# Mutating a nanobody against a YlxR domain-containing protein

Target, a YlxR domain-containing protein: MRTCVGCRAKAAKTELLRVVAVEGAVVPDLRGRSPGRGAHLHVDPGCLALAEKRRAFPRALRVDGPLETTAVRALLESS

Starting nanobody (numbered sequentially, not by an antibody scheme): EVQLVESGGGLVQAGGSLRLSCVASGITGPPLGMAWYRQPPGNERDWVATILLALIEYADSVKGRFTVSRDNAKNTLYLQMNSLEPEDTATYYCWDQSHDIWGQGTLVTVSS

Predicted structure:
């Protein structure tokens, strides 16, 4: 079980997208084993919007400063 | 329990093609993401390609030659390998991101 960084609900790992911080952006974790802290997010644009509104990604990923979310947004909208 | 079984490896001449399969069992639906890795003899396991939802990405060394796909009805991940080079020689592993599980691997040997 993992917690969605957007809605804060617990869900199975199979339902959640793992994301990481790379060069000032939140990106999907293509390798699943990418170095650094990860965060989990439902495959749902609403959960992304909640995470953005709460500024949850910098805190969850333990990085300074704001992070772009355009790559994750594009993936969720095309899925 | 979730299990992954790779197949399709073998000996092929440089310039040839192979298609690898990875069958997933014990799952209730298609995983969000799956990947191919390879381990050349005497080296570490290297990332090859990932399919994650609609996103497909490749390592630079295989772009244009390898194609990943999956058939969710069969719970099968494929790797089509074209224009094979001796440097592609490795044991190829399938990986399920959600459960962090690996298959046993299938050996690909590319002769010059």
């Amino acid at each position: 079980m993992r917690t969605c960084v957007g809605c804060r609900a617990k869900a199975a790992k199979t339902e959640l997208l793992r994301v990481v911080a790379v060069e000032g952006a939140v990106v999907p974790d293509l390798r699943g084993r990418s170095p650094g802290r990860g965060a989990h997010l439902h495959v749902d644009p609403g959960c992304l919007a909640l995470a953005e509104k709460r500024r949850a990604f910098p805190r969850a990923l333990r990085v300074d400063g704001p992070l772009e979310t355009t790559a994750v947004r594009a993936l969720l909208e095309s899925s | 329990e979730v299990q992954l079984v790779e197949s399709g490896g073998g000996l092929v001449q440089a310039g040839g093609s192979l298609r690898l399969s990875c069958v997933a069992s014990g799952i209730t639906g298609p995983p969000l993401g799956m990947a191919w890795y390879r381990q050349p003899p005497g080296n570490e396991r290297d990332w090859v390609a990932t399919i994650l939802l609609a996103l497909i990405e490749y390592a630079d060394s295989v772009k244009g030659r390898f194609t990943v796909s999956r058939d969710n009805a069969k719970n099968t991940l494929y790797l089509q390998m074209n224009s094979l080079e001796p440097e592609d020689t490795a044991t190829y592993y399938c990986w399920d991101q959600s459960h962090d599980i690996w298959g046993q691997g299938t050996l690909v040997t590319v002769s010059s």

All structures and outcomes below are predictions from a structural model, and none has been verified by experiment.

## Round 1: S98Q

Ser98, in the binder's CDR3, packed on target Thr14 and hydrogen-bonded through its backbone to target Lys13. After S98Q, predicted affinity was lower, so the starting design remained the baseline.

Gln98 still touched Thr14 and bonded to its backbone, but the Lys13 bond disappeared, as did one from binder Tyr37 to the backbone of target Arg31. In this setting, the new bond apparently did not repay those losses.

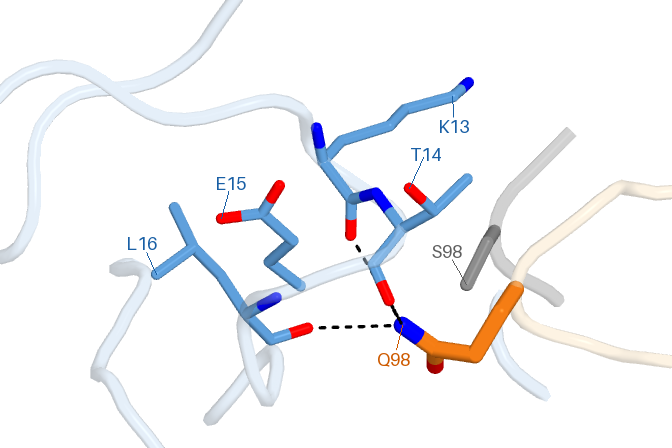
S98Q beside target Lys13, Thr14, Glu15 and Leu16, with the old side chain gray, the new one orange and target residues blue. These views use one predicted model apiece and draw its polar contacts as dashes; the text follows the consensus of the predictions, so the two can differ.

## Round 2: L53R

Leu53 in CDR2 lay against target Val43 and Leu75. When L53R was introduced into the baseline, predicted binding declined sharply.

The model could not place the variant reliably. A charged guanidinium group is probably a poor partner for those two hydrophobic side chains.

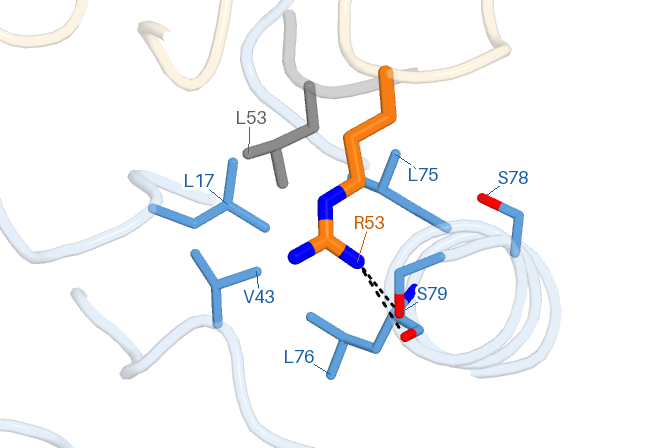
L53R with target Leu17, Val43 and Leu75.

## Round 3: A54F

Ala54 in CDR2 only grazed target Leu75, Ser78 and Ser79. Set against the baseline, A54F was predicted to bind far worse.

No convincing complex emerged. Light contact need not mean spare room, and the ring may have crowded the target helix.

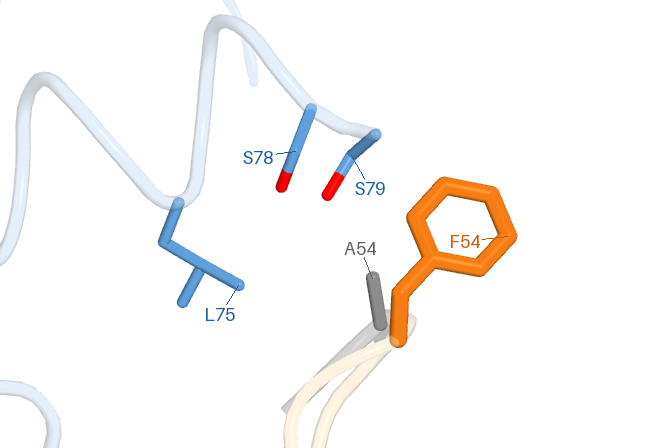
A54F, overlaid on the baseline pose, near target Leu75, Ser78 and Ser79.

## Round 4: A54S

The same lightly touching alanine became serine. With A54S in the sequence, computed affinity was essentially unchanged, and the baseline kept Ala54.

Ser54 formed a hydrogen bond to target Ser78. It seemed small enough to fit, but such a bond often merely replaces one to water.

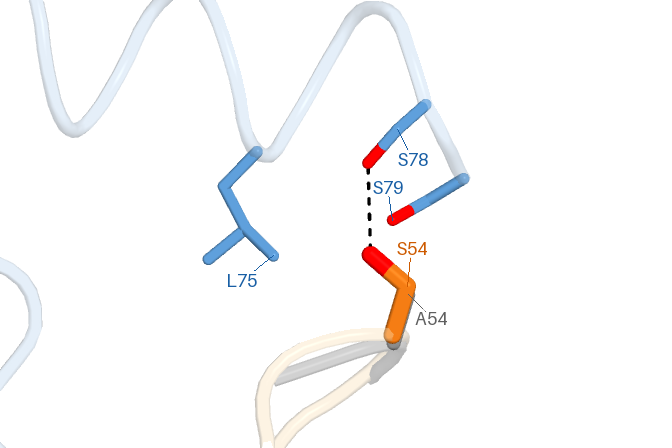
A54S near target Leu75, Ser78 and Ser79.

## Round 5: L32D

Leu32 in CDR1 packed against target Thr14, Glu15, Leu16 and Val43. Introducing L32D greatly lowered predicted affinity.

The binding mode became uncertain. Aspartate likely gave up hydrophobic packing while bringing a negative charge near Glu15.

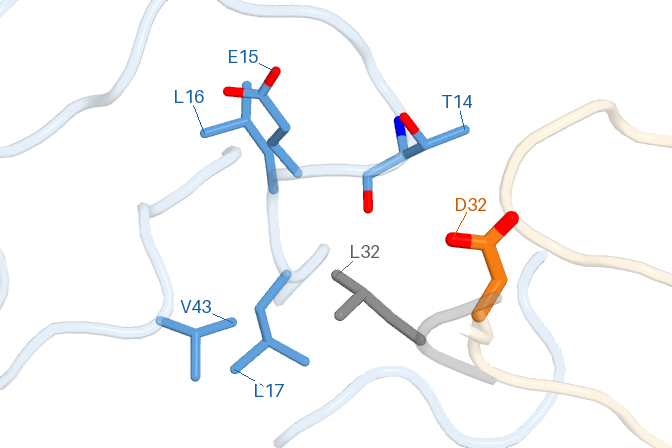
L32D, overlaid on the baseline pose, with target Thr14, Glu15, Leu16 and Val43.

## Round 6: A54L

Ala54, at the edge of target Leu75, Ser78 and Ser79, next became leucine. The model flagged A54L as a possible affinity loss.

Leu54 packed on Ser78, but binder Gln97 lost its hydrogen bond to the backbone of target Asp29. The extra bulk may have nudged the binder out of position, a milder version of the suspected problem with phenylalanine.

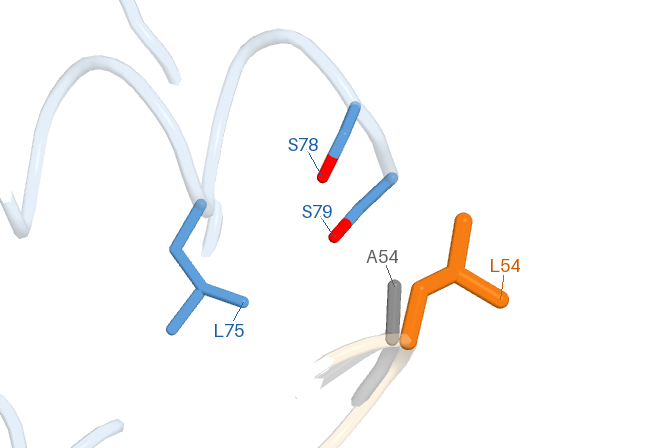
A54L beside target Leu75, Ser78 and Ser79.

## Round 7: T50V/H99R

Thr50 in CDR2 packed on target Leu30 and hydrogen-bonded to its backbone, while His99 in CDR3 brushed target Thr14. After T50V/H99R, predicted affinity was higher, and this variant became the baseline.

Val50 kept the Leu30 packing without the bond, and Arg99 settled against Thr14. Binder Tyr37 lost its bond to target Arg31. Valine's extra methyl may suit leucine, and arginine's length may help it reach Thr14, but neither mutation was tested alone, so the credit cannot be assigned.

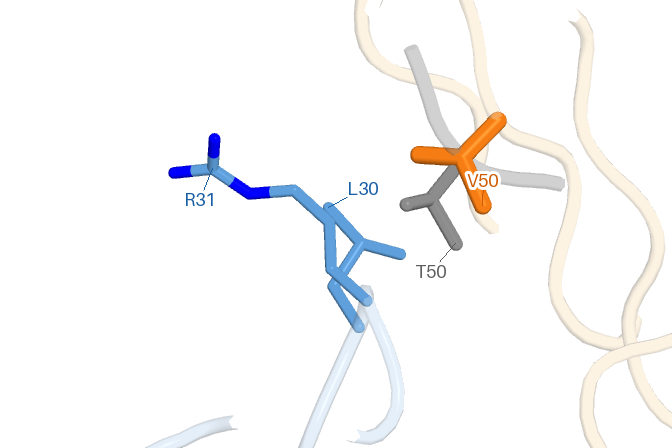
T50V beside target Leu30 and Arg31.

## Round 8: R99P

The newly installed Arg99 rested on target Thr14. When R99P was introduced, modelled binding fell steeply.

There was no trustworthy pose to inspect. Proline restricts the backbone and lacks an amide hydrogen, so it may have distorted CDR3 besides removing the long side chain.

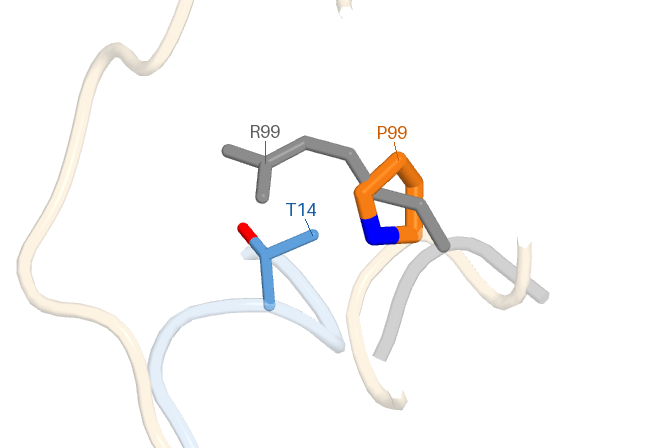
R99P next to target Thr14.

## Round 9: S98Q

In the T50V/H99R baseline, Ser98 packed on target Thr14 but no longer bonded to Lys13. Compared with that baseline, S98Q was predicted to bind better, and it was carried forward.

Gln98 packed on both Lys13 and Thr14. The two hydrogen bonds this mutation cost in round 1 were already absent, so its longer reach may now have added contact with little to lose. A mutation's value can depend on its background.

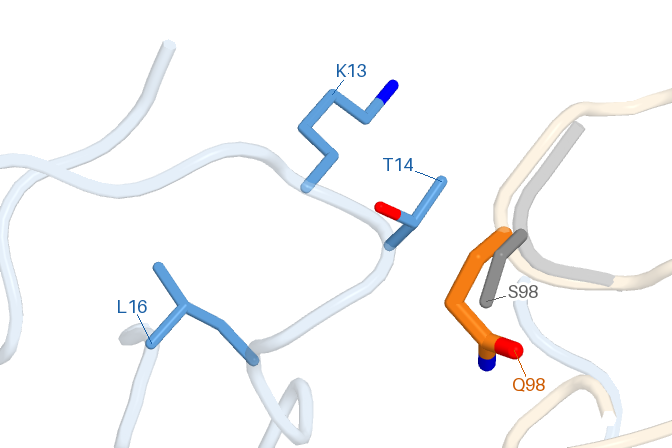
S98Q with target Lys13, Thr14 and Leu16.

## Round 10: L52N

Leu52 in CDR2 contacted target Leu17 and Leu30. Once L52N was in the sequence, predicted affinity was much lower.

The model found no dependable docking arrangement. Asparagine is not far from leucine in size, which suggests that its polar amide was the problem against two leucines.

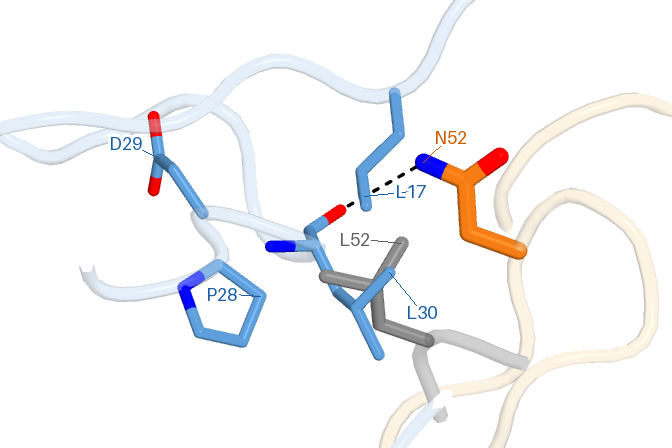
L52N with target Leu17, Pro28, Asp29 and Leu30.

## Round 11: A54W/R99Y

Binder Ala54 skimmed target Leu75, Ser78 and Ser79, and binder Arg99 packed on target Thr14. Introducing A54W/R99Y severely reduced predicted affinity.

The complex was too uncertain for contacts to be read. Tryptophan is the likelier culprit, given how phenylalanine and leucine fared at 54, but tyrosine's effect was not isolated.

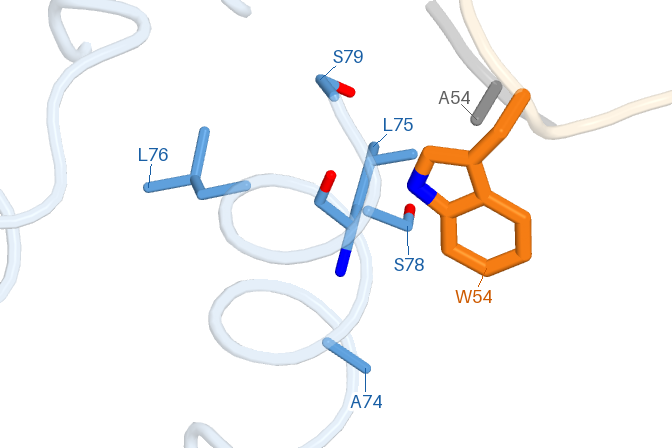
A54W, overlaid on the baseline pose, near target Leu75, Ser78 and Ser79.

## Round 12: L32P

In this baseline, binder Leu32 lay on target Leu16 and Val43. L32P was flagged for a possible large loss of affinity.

As with aspartate, no clear pose resulted. Proline is nonpolar but short and rigid, so this site probably needs leucine's reach or backbone freedom as well as its hydrophobicity.

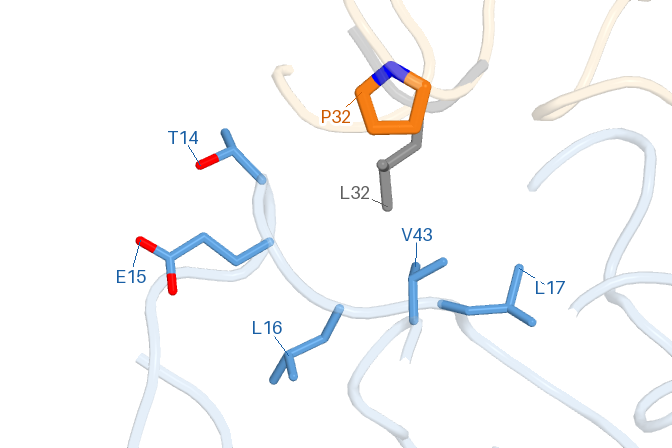
L32P, overlaid on the baseline pose, with target Leu16 and Val43.

## Round 13: Q97G

Gln97 in CDR3 hydrogen-bonded to the backbone of target Asp29 and Leu30 and packed on Gly32. After Q97G, computed affinity was far lower.

The binder no longer docked convincingly. Glycine removed the side chain that gripped this target loop and may also have loosened CDR3.

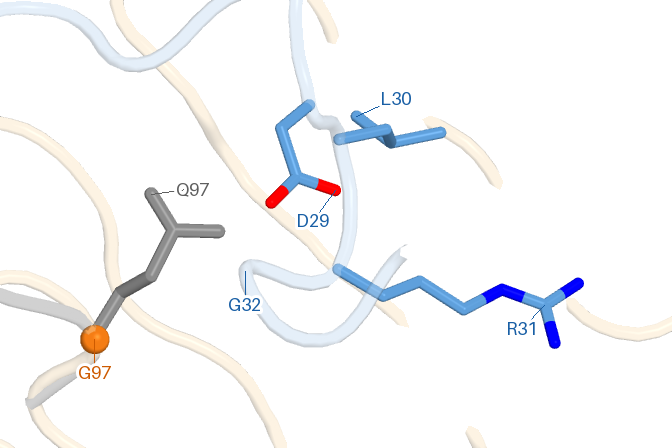
Q97G, overlaid on the baseline pose, with target Asp29, Leu30, Arg31 and Gly32.

## Round 14: E57D

Glu57 in CDR2 packed on target Leu30. When E57D was introduced, predicted binding improved, and the mutation joined T50V/S98Q/H99R in the baseline.

Asp57 touched the same leucine with the same charge and one less methylene, while binder Trp95 stopped packing on target Arg31. These contacts do not explain the gain.

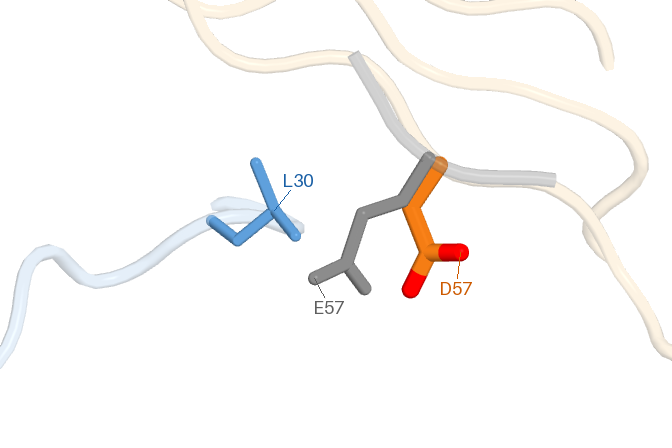
E57D beside target Leu30.

## Round 15: L55Y

Leu55 in CDR2 nestled against target Pro28, Leu30 and Leu75. Against the baseline, the L55Y variant's predicted binding was far inferior.

Its placement was unreliable. A broad, flat ring with a hydroxyl probably could not fit the nonpolar space that suited leucine.

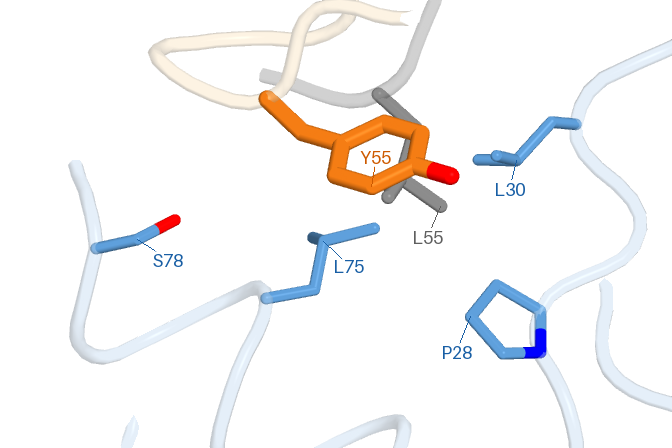
L55Y with target Pro28, Leu30, Leu75 and Ser78.

## Round 16: L52K

Binder Leu52, still touching target Leu17 and Leu30, became lysine. With L52K in place, expected affinity dropped heavily.

The model settled on no credible complex. Like asparagine, lysine would bring a water-loving group into a hydrophobic contact, this time with a full charge.

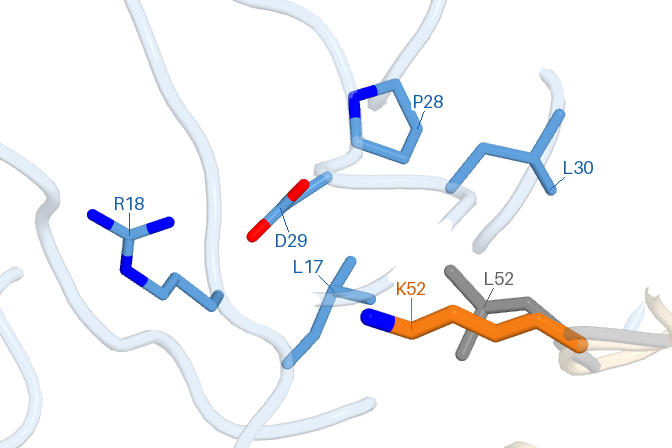
L52K, overlaid on the baseline pose, with target Leu17, Pro28 and Leu30.

## Round 17: L52Y/D57F

Binder Leu52 packed on target Leu17 and Leu30, and binder Asp57 also touched Leu30. Introducing L52Y/D57F lowered predicted affinity by a wide margin.

The pose was again unresolved. Two added rings may have overcrowded the area around Leu30, though either mutation alone could have been responsible.

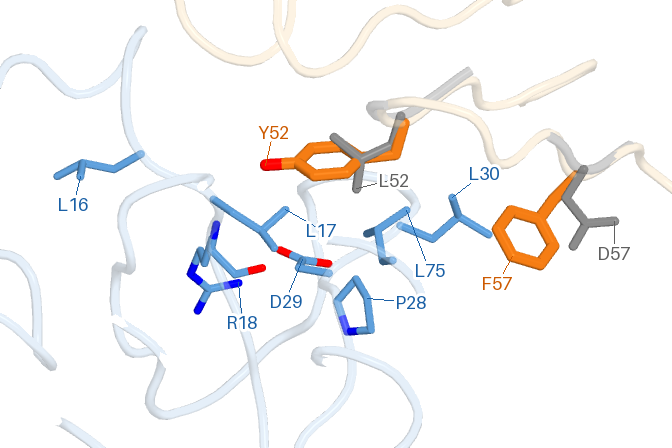
L52Y/D57F, overlaid on the baseline pose, around target Leu17 and Leu30.

## Round 18: D100E

Asp100 in CDR3 had formed a salt bridge with target Arg33 in the starting design, but had no stable target contact in this baseline. D100E was flagged as probably neutral for affinity and was not kept.

Glu100 formed a salt bridge with target Lys13. Water competition and the cost of ordering two flexible side chains may have cancelled the benefit.

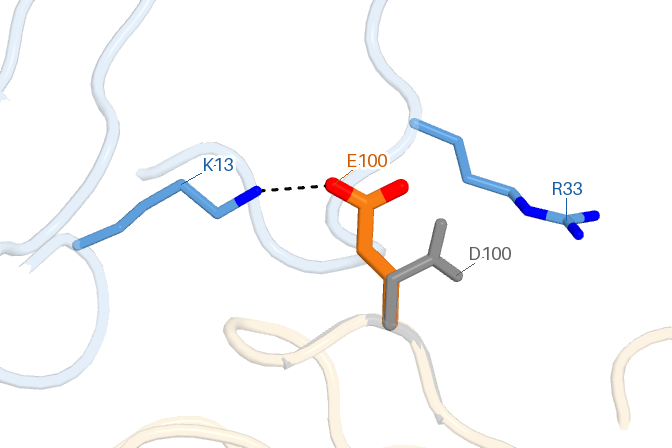
D100E with target Lys13 and Arg33.

## The resulting design

The best design was the round 14 baseline, T50V/E57D/S98Q/H99R. It had a confidently modelled interface and was predicted to bind far better than the starting nanobody.

Final sequence: EVQLVESGGGLVQAGGSLRLSCVASGITGPPLGMAWYRQPPGNERDWVAVILLALIDYADSVKGRFTVSRDNAKNTLYLQMNSLEPEDTATYYCWDQQRDIWGQGTLVTVSS

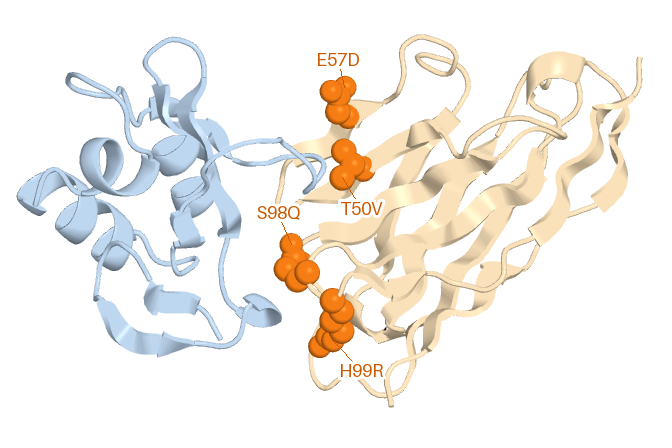
The final complex, with the target pale blue, the binder pale orange and the side chains that differ from the start as orange spheres.

## What this target wants from a binder

The predictions favored aliphatic side chains on the target's hydrophobic surface. Binder Leu32 covered target Leu16 and Val43, while binder Leu52, Leu53 and Leu55 together covered target Leu17, Pro28, Leu30, Val43 and Leu75. Every variant that replaced one of these leucines fared far worse.

Along the target's Leu30 to Arg33 loop, the model favored keeping binder Gln97 for backbone hydrogen bonding. Binder Val50 and Asp57 packed on Leu30, and the untested Trp47 and Trp95 lay on the loop's arginines. Near target Lys13 and Thr14, it preferred the long polar side chains of binder Gln98 and Arg99, although Gln98 helped only after T50V/H99R, and that pair was only shown to help together.

The predictions argued against polar, charged or ring-bearing replacements for the leucines, anything bulkier than alanine or serine at binder position 54, glycine at 97 and proline at 99. An added hydrogen bond at 54 or salt bridge at 100 brought no clear predicted gain.